Client: What is the target, and where does the binder sit on it?

Consultant: It is a phospholipid-binding protein from Neocallimastigaceae, possibly a single domain of it. The modelled site is mostly loops, with one tryptophan from a strand.

Client: The binder is a nanobody, and both chains are numbered sequentially.

Target: MFTVTSKSFTNKGPLDIKYSNFGEDVNPELTWTNVPEGTKSFCIINDDPDCPIGTWVHWLVKNIPANVNSVPENSVPGEEVTTSWGVKGYKGPRPPSGTHRYFFKVYALKTETMKANNVDDFYKEAEANKIAVAEIYGTFSKPK

Starting binder: EVQLVESGGGLVQAGGSLRLSCVASGIGRLSYALAWYRQPPGNERDWVATINNGKTKYADSVKGRFTVSRDNAKNTLYLQMNSLEPEDTATYYCWDKIKDIWGQGTLVTVSS

Structure prediction before any mutation:
């Protein structure tokens, strides 16, 4: 089964302040395994479905080569796309209240490249061309 | 620096209407992702409505009765509250998600 893990946090466990907008604001490490046959590229979506303002997208990366199976902390494995923050690049958790779940989704895609340049097109293209999706999530609450 | 200031709160009878305003002070501008929250007495702050690049969303409890809007020329966020109910009694806050700043709140009291 196509699976994603992290050296930076455990699935469903807390994200350290390092990976949040209150800290160093850097992406956590991700590693994916059991890549489906026929995979031509990957993309990454990091999003928060628990935001009342609507699902908030924190990171979009497209065109990750098929021979790449990990991303180190504070590293960009492909081409970044403008997120809900209105900028390209990872911007970590900054929930207004409560504890939010922050999903890191790795899509194994049957195409070599993606054309998407905005949030809506990114989701549409990723879903249309996926072979499989692996996800992991961490939790974060605003520091006291 | 930038401060958000809510106004328009007060005492109103059930079934009445109020229009809340939120302005950015100084040289600051409201960002593209803004929300209204409310805090009923003795309770946590609850989300009410959002305006995000012109797209609006509402909590189920206020849908159809409240309208969020903005006027870029006046640098002002609005909440039009109609058909008010006693359950709408709360301190109302505006929030700028991009800047992560809150106003000080304006009290709305709805009497039966």
């Amino acid at each position: 089964m196509f699976t994603v893990t992290s050296k930076s946090f455990t699935n469903k466990g807390p994200l350290d302040i390092k990976y949040s907008n209150f800290g160093e604001d850097v992406n956590p490490e991700l590693t994916w395994t059991n890549v489906p046959e026929g995979t031509k590229s990957f993309c990454i979506i990091n999003d928060d479905p628990d935001c009342p303002i609507g699902t908030w997208v924190h990171w979009l990366v497209k065109n990750i080569p098929a021979n790449v199976n990990s991303v180190p902390e504070n590293s960009v494995p492909g081409e970044e796309v403008t997120t809900s923050w209105g900028v390209k690049g990872y911007k970590g958790p900054r929930p207004p209240s409560g504890t939010h779940r922050y999903f890191f989704k790795v899509y194994a895609l049957k195409t070599e490249t993606m054309k998407a340049n905005n949030v809506d097109d990114f989701y549409k293209e990723a879903e249309a061309n996926k072979i499989a999706v692996a996800e992991i999530y961490g939790t974060f609450s605003k520091p006291k | 620096e930038v401060q958000l200031v809510e106004s328009g709160g007060g005492l109103v009878q059930a079934g009445g209407s109020l229009r809340l305003s939120c302005v950015a002070s100084g040289i600051g501008r409201l960002s593209y992702a803004l929300a209204w929250y409310r805090q009923p007495p003795g309770n946590e702050r609850d989300w009410v409505a959002t305006i995000n690049n012109g797209k609006t969303k509402y909590a189920d409890s206020v849908k159809g009765r409240f309208t969020v809007s903005r006027d870029n020329a006046k640098n002002t966020l609005y909440l039009q509250m109609n058909s008010l109910e006693p359950e709408d009694t709360a301190t109302y806050y505006c929030w700028d998600k991009i800047k992560d700043i809150w106003g000080q709140g304006t009290l709305v009291t709805v009497s039966s």

What holds them together?

Consultant: All structures and binding outcomes here are computed estimates, and none has been measured. Binder W47, T50 and W95 rest against target P52, I53 and P96 respectively, while binder A33, K97 and I98 gather around target W56. Binder Y32 hydrogen-bonds to a target loop, and binder K55 and D100 form salt bridges with target D120 and R94. Each step is compared with the incumbent, the best design so far.

Client: In which direction does Y32F+D100I push binding?

Consultant: Sharply downward, by prediction. Binder Y32 hydrogen-bonds to the backbone of target S84, W85 and G86, and phenylalanine lacks its hydroxyl. Isoleucine cannot keep the salt bridge to target R94. The variant has no reliable pose, and neither edit can be blamed alone.

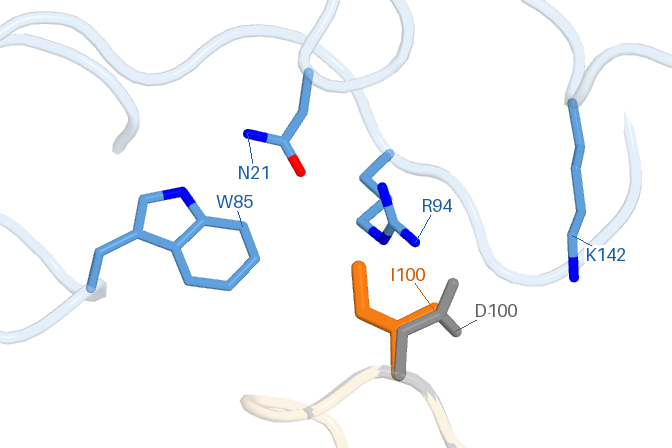
D100I, laid onto the earlier design's pose, is shown with target N21, W85, R94 and K142, with the old side chain gray, the new one orange and target residues blue. In every panel, a dashed line is a polar contact in that particular model; some don't hold up in repeat predictions, and the text doesn't count them.

Client: If we introduce K97I, should we expect the binder to improve?

Consultant: No, expect a decline. Binder K97 lies against target I53 and W56, and the isoleucine variant cannot be placed with confidence. Lysine's long, flexible chain may fit where a branched one does not.

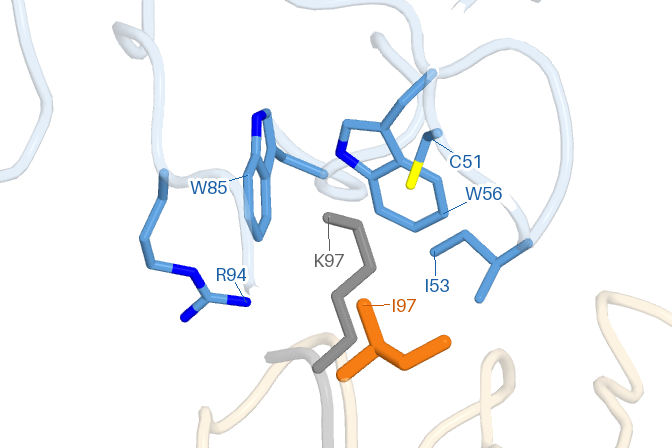
K97I is shown with target C51, I53, W56, W85 and R94.

Client: How would K97L change engagement with the target?

Consultant: It is predicted to weaken engagement greatly, again without a dependable pose. Leucine branches farther from the backbone than isoleucine, yet it is no substitute either. Hydrophobicity alone seems insufficient beside target I53 and W56.

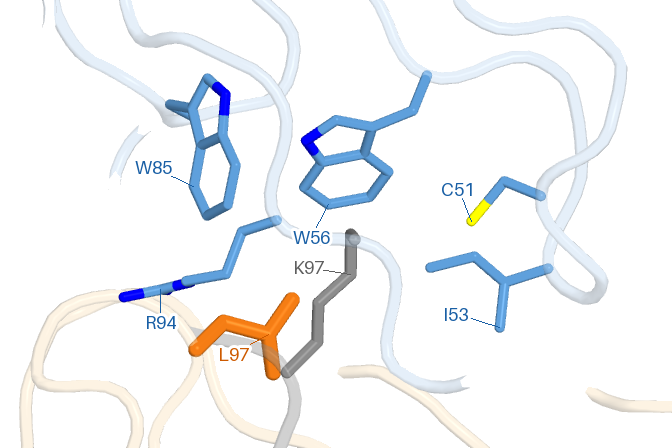
K97L appears among target C51, I53, W56, W85 and R94.

Client: What effect does Y32R have on recognition?

Consultant: Predicted recognition looks essentially the same, so the starting design stays. Arginine keeps the hydrogen bond to target S84's backbone but drops those to W85 and G86. Binder I98 also leaves target W85, while binder W102 gains contact with target P96. These shifts may offset each other.

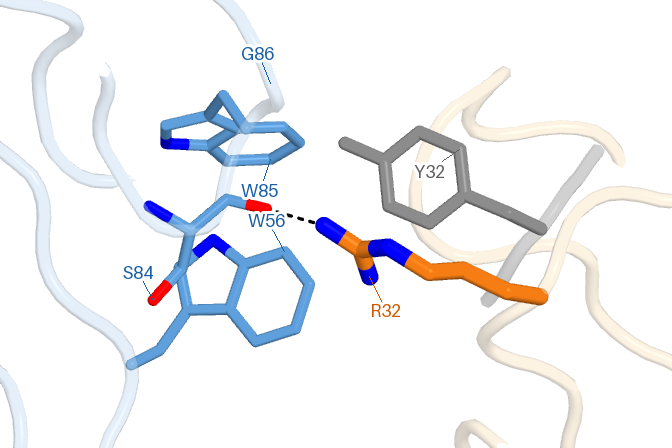
Y32R is shown with target W56, S84, W85 and G86.

Client: Is T50V deleterious to binding?

Consultant: No, it is predicted to be advantageous, and it becomes the incumbent. Threonine touches target I53, whereas valine touches both P52 and I53. Replacing a hydroxyl with a methyl barely alters size, so the gain probably comes from a better match to this nonpolar patch.

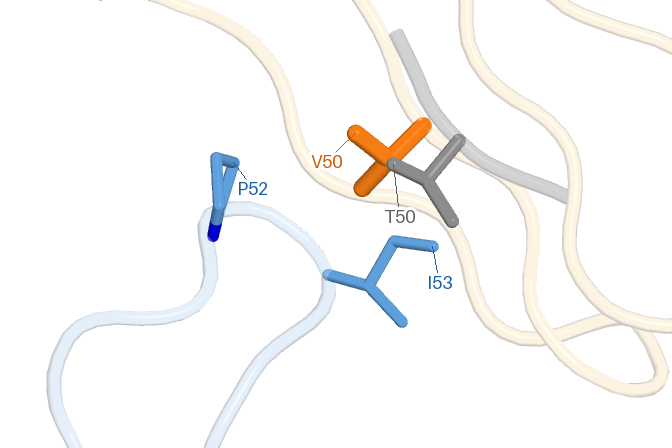
T50V is shown beside target P52 and I53.

Client: Compared with the incumbent, does the K97Y version bind better?

Consultant: No, computed binding declines. In the incumbent, binder K97 meets target C51, I53 and W56. Tyrosine keeps these and adds target W85, and both it and binder I98 gain backbone hydrogen bonds to target R94. The added contacts do not explain the decline, though losing lysine's charge or flexibility might.

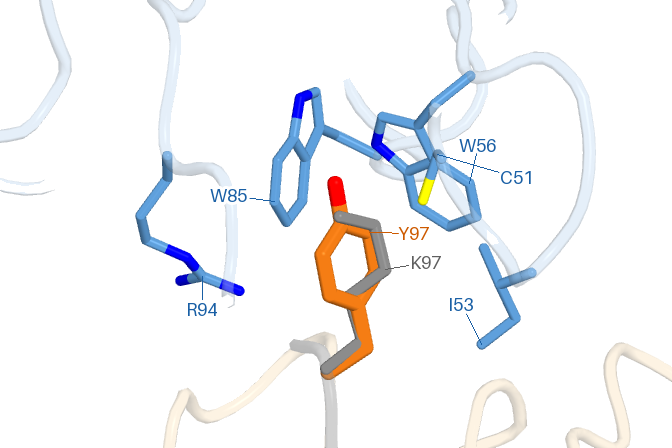
K97Y appears with target C51, I53, W56, W85 and R94.

Client: Which way does N52R push binding?

Consultant: Upward, in the predictions, so it joins T50V in the incumbent. Binder N52 only rests against target I53. Arginine lies along target I53 and W56, and hydrogen-bonds to S84 and the backbone of I53, G54 and T55. Its long stem and broad hydrogen-donating tip appear to suit a loop offering both nonpolar surface and backbone carbonyls.

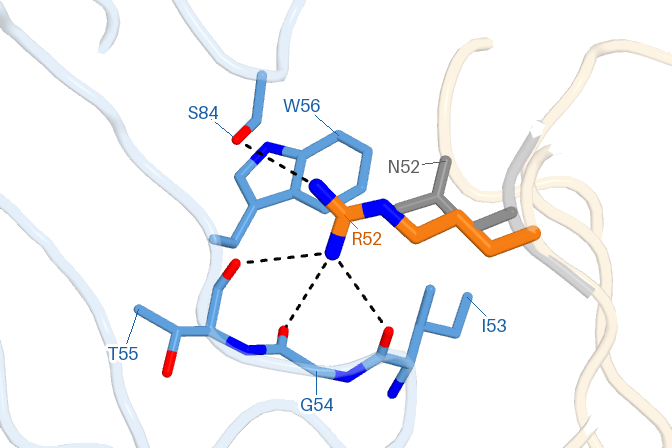
N52R is shown with target I53, G54, T55, W56 and S84.

Client: Should we expect an improvement from L34K+R52P?

Consultant: No, expect a large decline, with no trustworthy pose. Proline cannot supply binder R52's hydrogen bonds to the target loop, and it constrains the backbone. Binder L34 only grazes target I53, but lysine could put a charge into the nanobody's core. Either edit or both may be responsible.

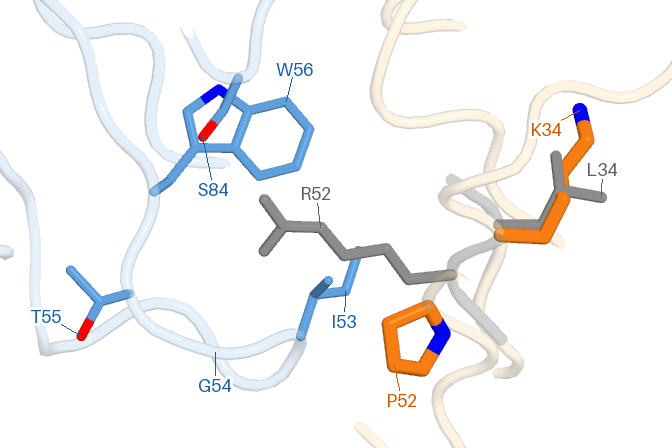
L34K+R52P is shown with target I53, G54, T55, W56 and S84.

Client: How would D100W change engagement?

Consultant: It weakens modelled engagement. Tryptophan spreads over target R94, P95 and P96 but gives up the salt bridge to R94, and binder R52 loses its hydrogen bond to target G54's backbone. The bulky ring may nudge the binder into a poorer fit.

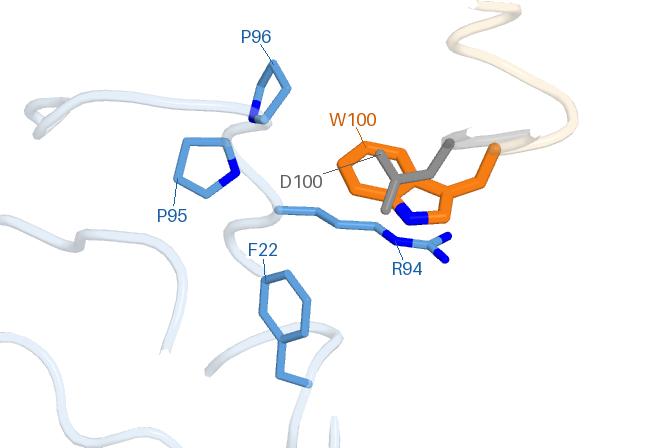
D100W appears with target F22, R94, P95 and P96.

Client: What does D100N do to recognition?

Consultant: Recognition is predicted to stay about the same, and the incumbent stands. Asparagine, similar in size but neutral, still touches target R94 without the salt bridge. That suggests the charge pairing contributes little overall.

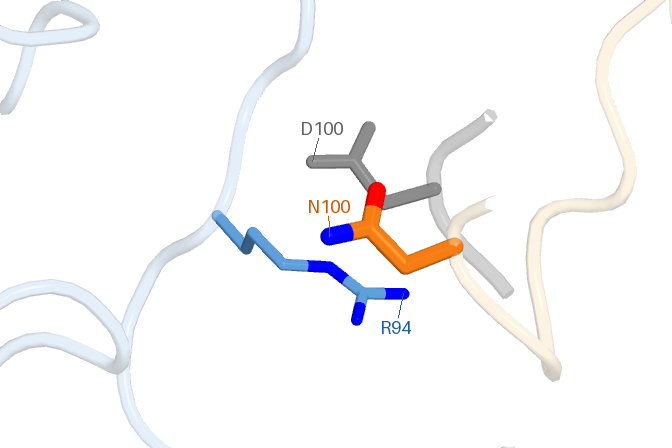
D100N is shown beside target R94.

Client: Is R52T deleterious?

Consultant: Yes, it is predicted to be strongly deleterious. Threonine merely brushes target I53, losing arginine's contact with W56 and its hydrogen bonds to S84 and the loop backbone. It is presumably too short. A new hydrogen bond from binder K57 to target P52's backbone does not make up the loss.

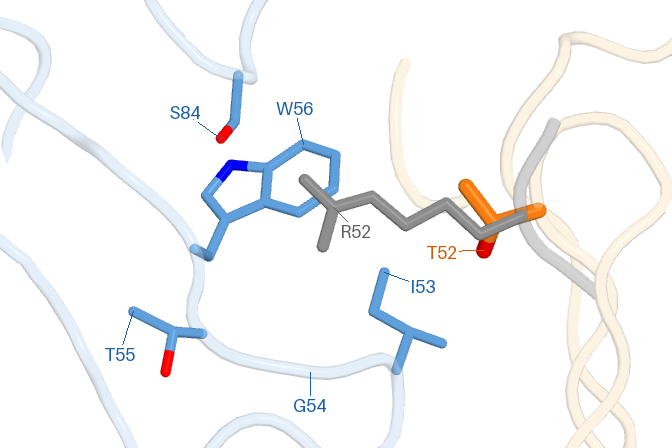
R52T is shown with target I53, G54, T55, W56 and S84.

Client: Does the V50W+D100L version improve on the incumbent?

Consultant: Yes, predicted binding improves, and both edits are carried forward. Tryptophan covers target P52 and I53, as valine does, with a larger surface. Leucine gives up the salt bridge but stays against target R94 and reaches W85. Binder Y37 now meets target P96, and binder K57 hydrogen-bonds to target P52's backbone.

Meanwhile, binder R52 loses its bonds to the backbone of target I53 and G54, and binder K97 leaves target C51. Broader nonpolar contact may outweigh those losses, but the credit cannot be divided between the edits.

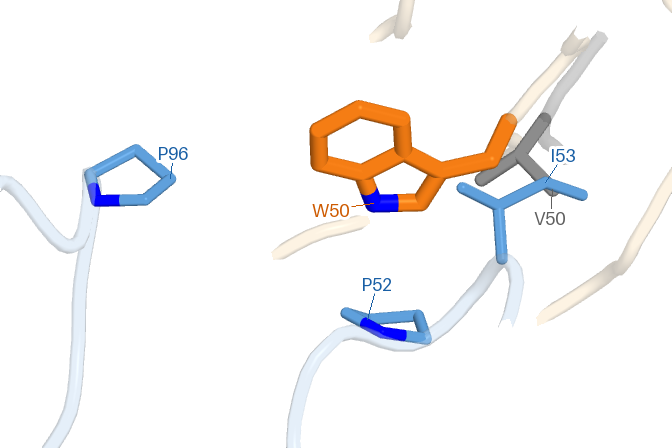
V50W is shown with target P52, I53 and P96.

Client: On this new incumbent, which way does R52T push binding?

Consultant: Steeply downward in the computation, with no credible pose. Here binder R52 lies against target I53 and W56 and hydrogen-bonds to S84 and the backbone of T55. Its reach seems to matter even with the neighbouring tryptophan in place.

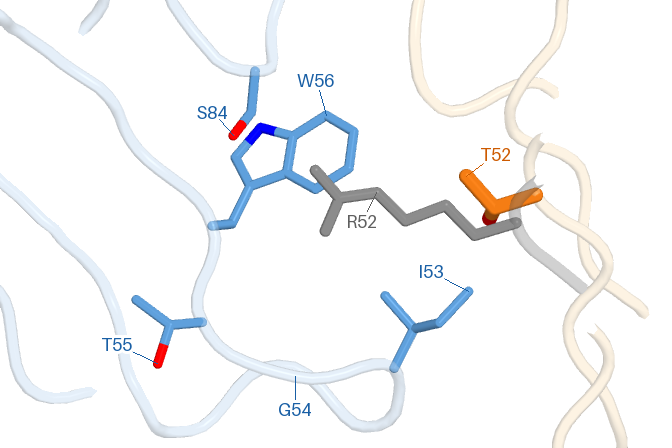
R52T appears among target I53, G54, T55, W56 and S84.

Client: If we introduce R52N+K97F, should we expect improvement?

Consultant: No, expect a large decline, and the pose is unresolved. Asparagine restores the short starting residue in place of arginine, while phenylalanine replaces a lysine that now rests against target W56 and W85. Earlier steps make both edits suspect, but this one cannot separate them.

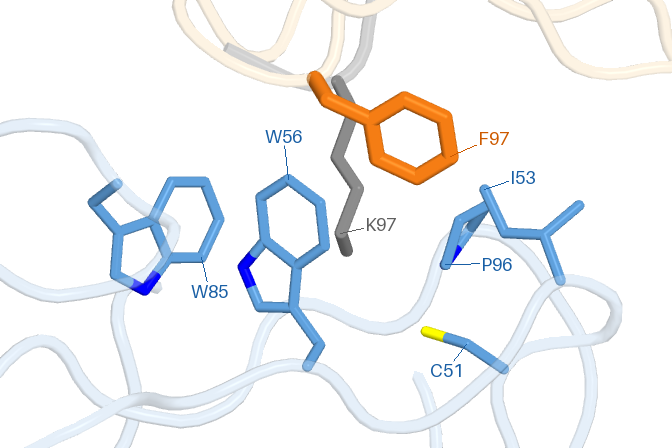
K97F is shown with target C51, I53, W56, W85 and P96.

Client: How would K57W change engagement?

Consultant: It is predicted to weaken engagement severely, leaving no convincing placement. Binder K57 hydrogen-bonds to target P52's backbone. A rigid indole probably cannot reproduce that bond from the same position, and it might crowd binder W50.

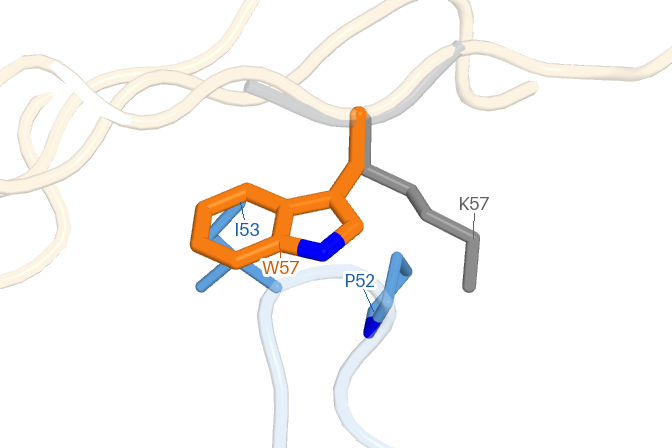
K57W, laid onto the earlier design's pose, is shown with target P52 and I53.

Client: What effect does I51L+R52K have on recognition?

Consultant: Predicted recognition suffers greatly. Binder I51 has no consistent target contact, and leucine only skims target I53. Lysine keeps arginine's contact with target I53 and W56 but loses the hydrogen bonds to T55 and S84. New contacts from binder W50 to target C51, and binder K57 to target P52, do not compensate. Positive charge alone may be insufficient at binder position 52, although I51L could share the blame.

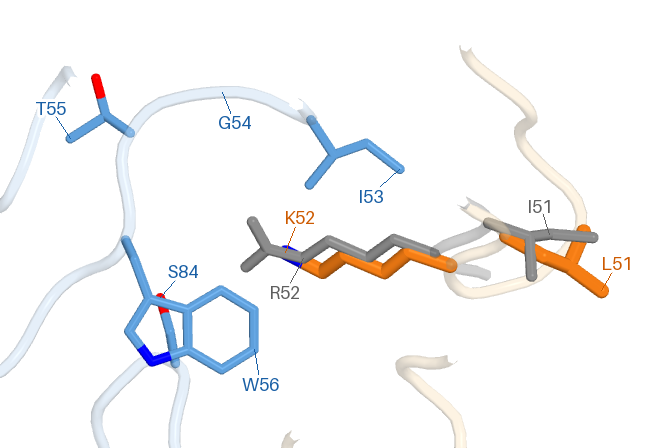
I51L+R52K is shown with target I53, G54, T55, W56 and S84.

Client: Which design comes out best overall?

Consultant: The one carrying T50W+N52R+D100L relative to the start. Its predicted binding is far better than the starting design's, and its modelled interface is moderately confident.

Final binder: EVQLVESGGGLVQAGGSLRLSCVASGIGRLSYALAWYRQPPGNERDWVAWIRNGKTKYADSVKGRFTVSRDNAKNTLYLQMNSLEPEDTATYYCWDKIKLIWGQGTLVTVSS

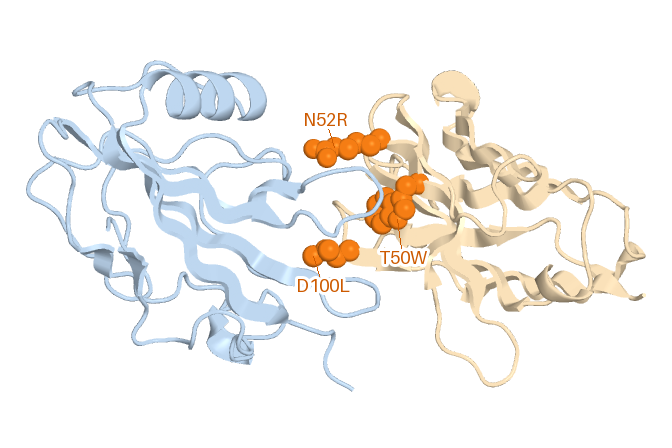
The whole final complex shows the target in pale blue and the binder in pale orange, with side chains that differ from the start as orange spheres.

Client: So what does this target want from a binder?

Consultant: The predictions favor nonpolar cover over target P52 and I53, from binder W47 and a hydrophobic residue at position 50. They favor arginine at binder 52, reaching across target I53 and W56 to hydrogen-bond with T55 and S84, and lysine at binder 57, bonding to target P52's backbone.

Target W56 and W85 are met by binder K97 and I98, with A33 also against W56, while binder Y37, W95 and W102 surround target P96. Binder 32 seems to suit a long hydrogen-bond donor aimed at the target's S84 loop, with tyrosine and arginine faring similarly. Binder 100 appears not to need a negative charge, and leucine is favored there in combination with W50.

The predictions argue against shortening binder R52, replacing binder K97 with branched or aromatic side chains, and placing tryptophan at binder 57 or 100.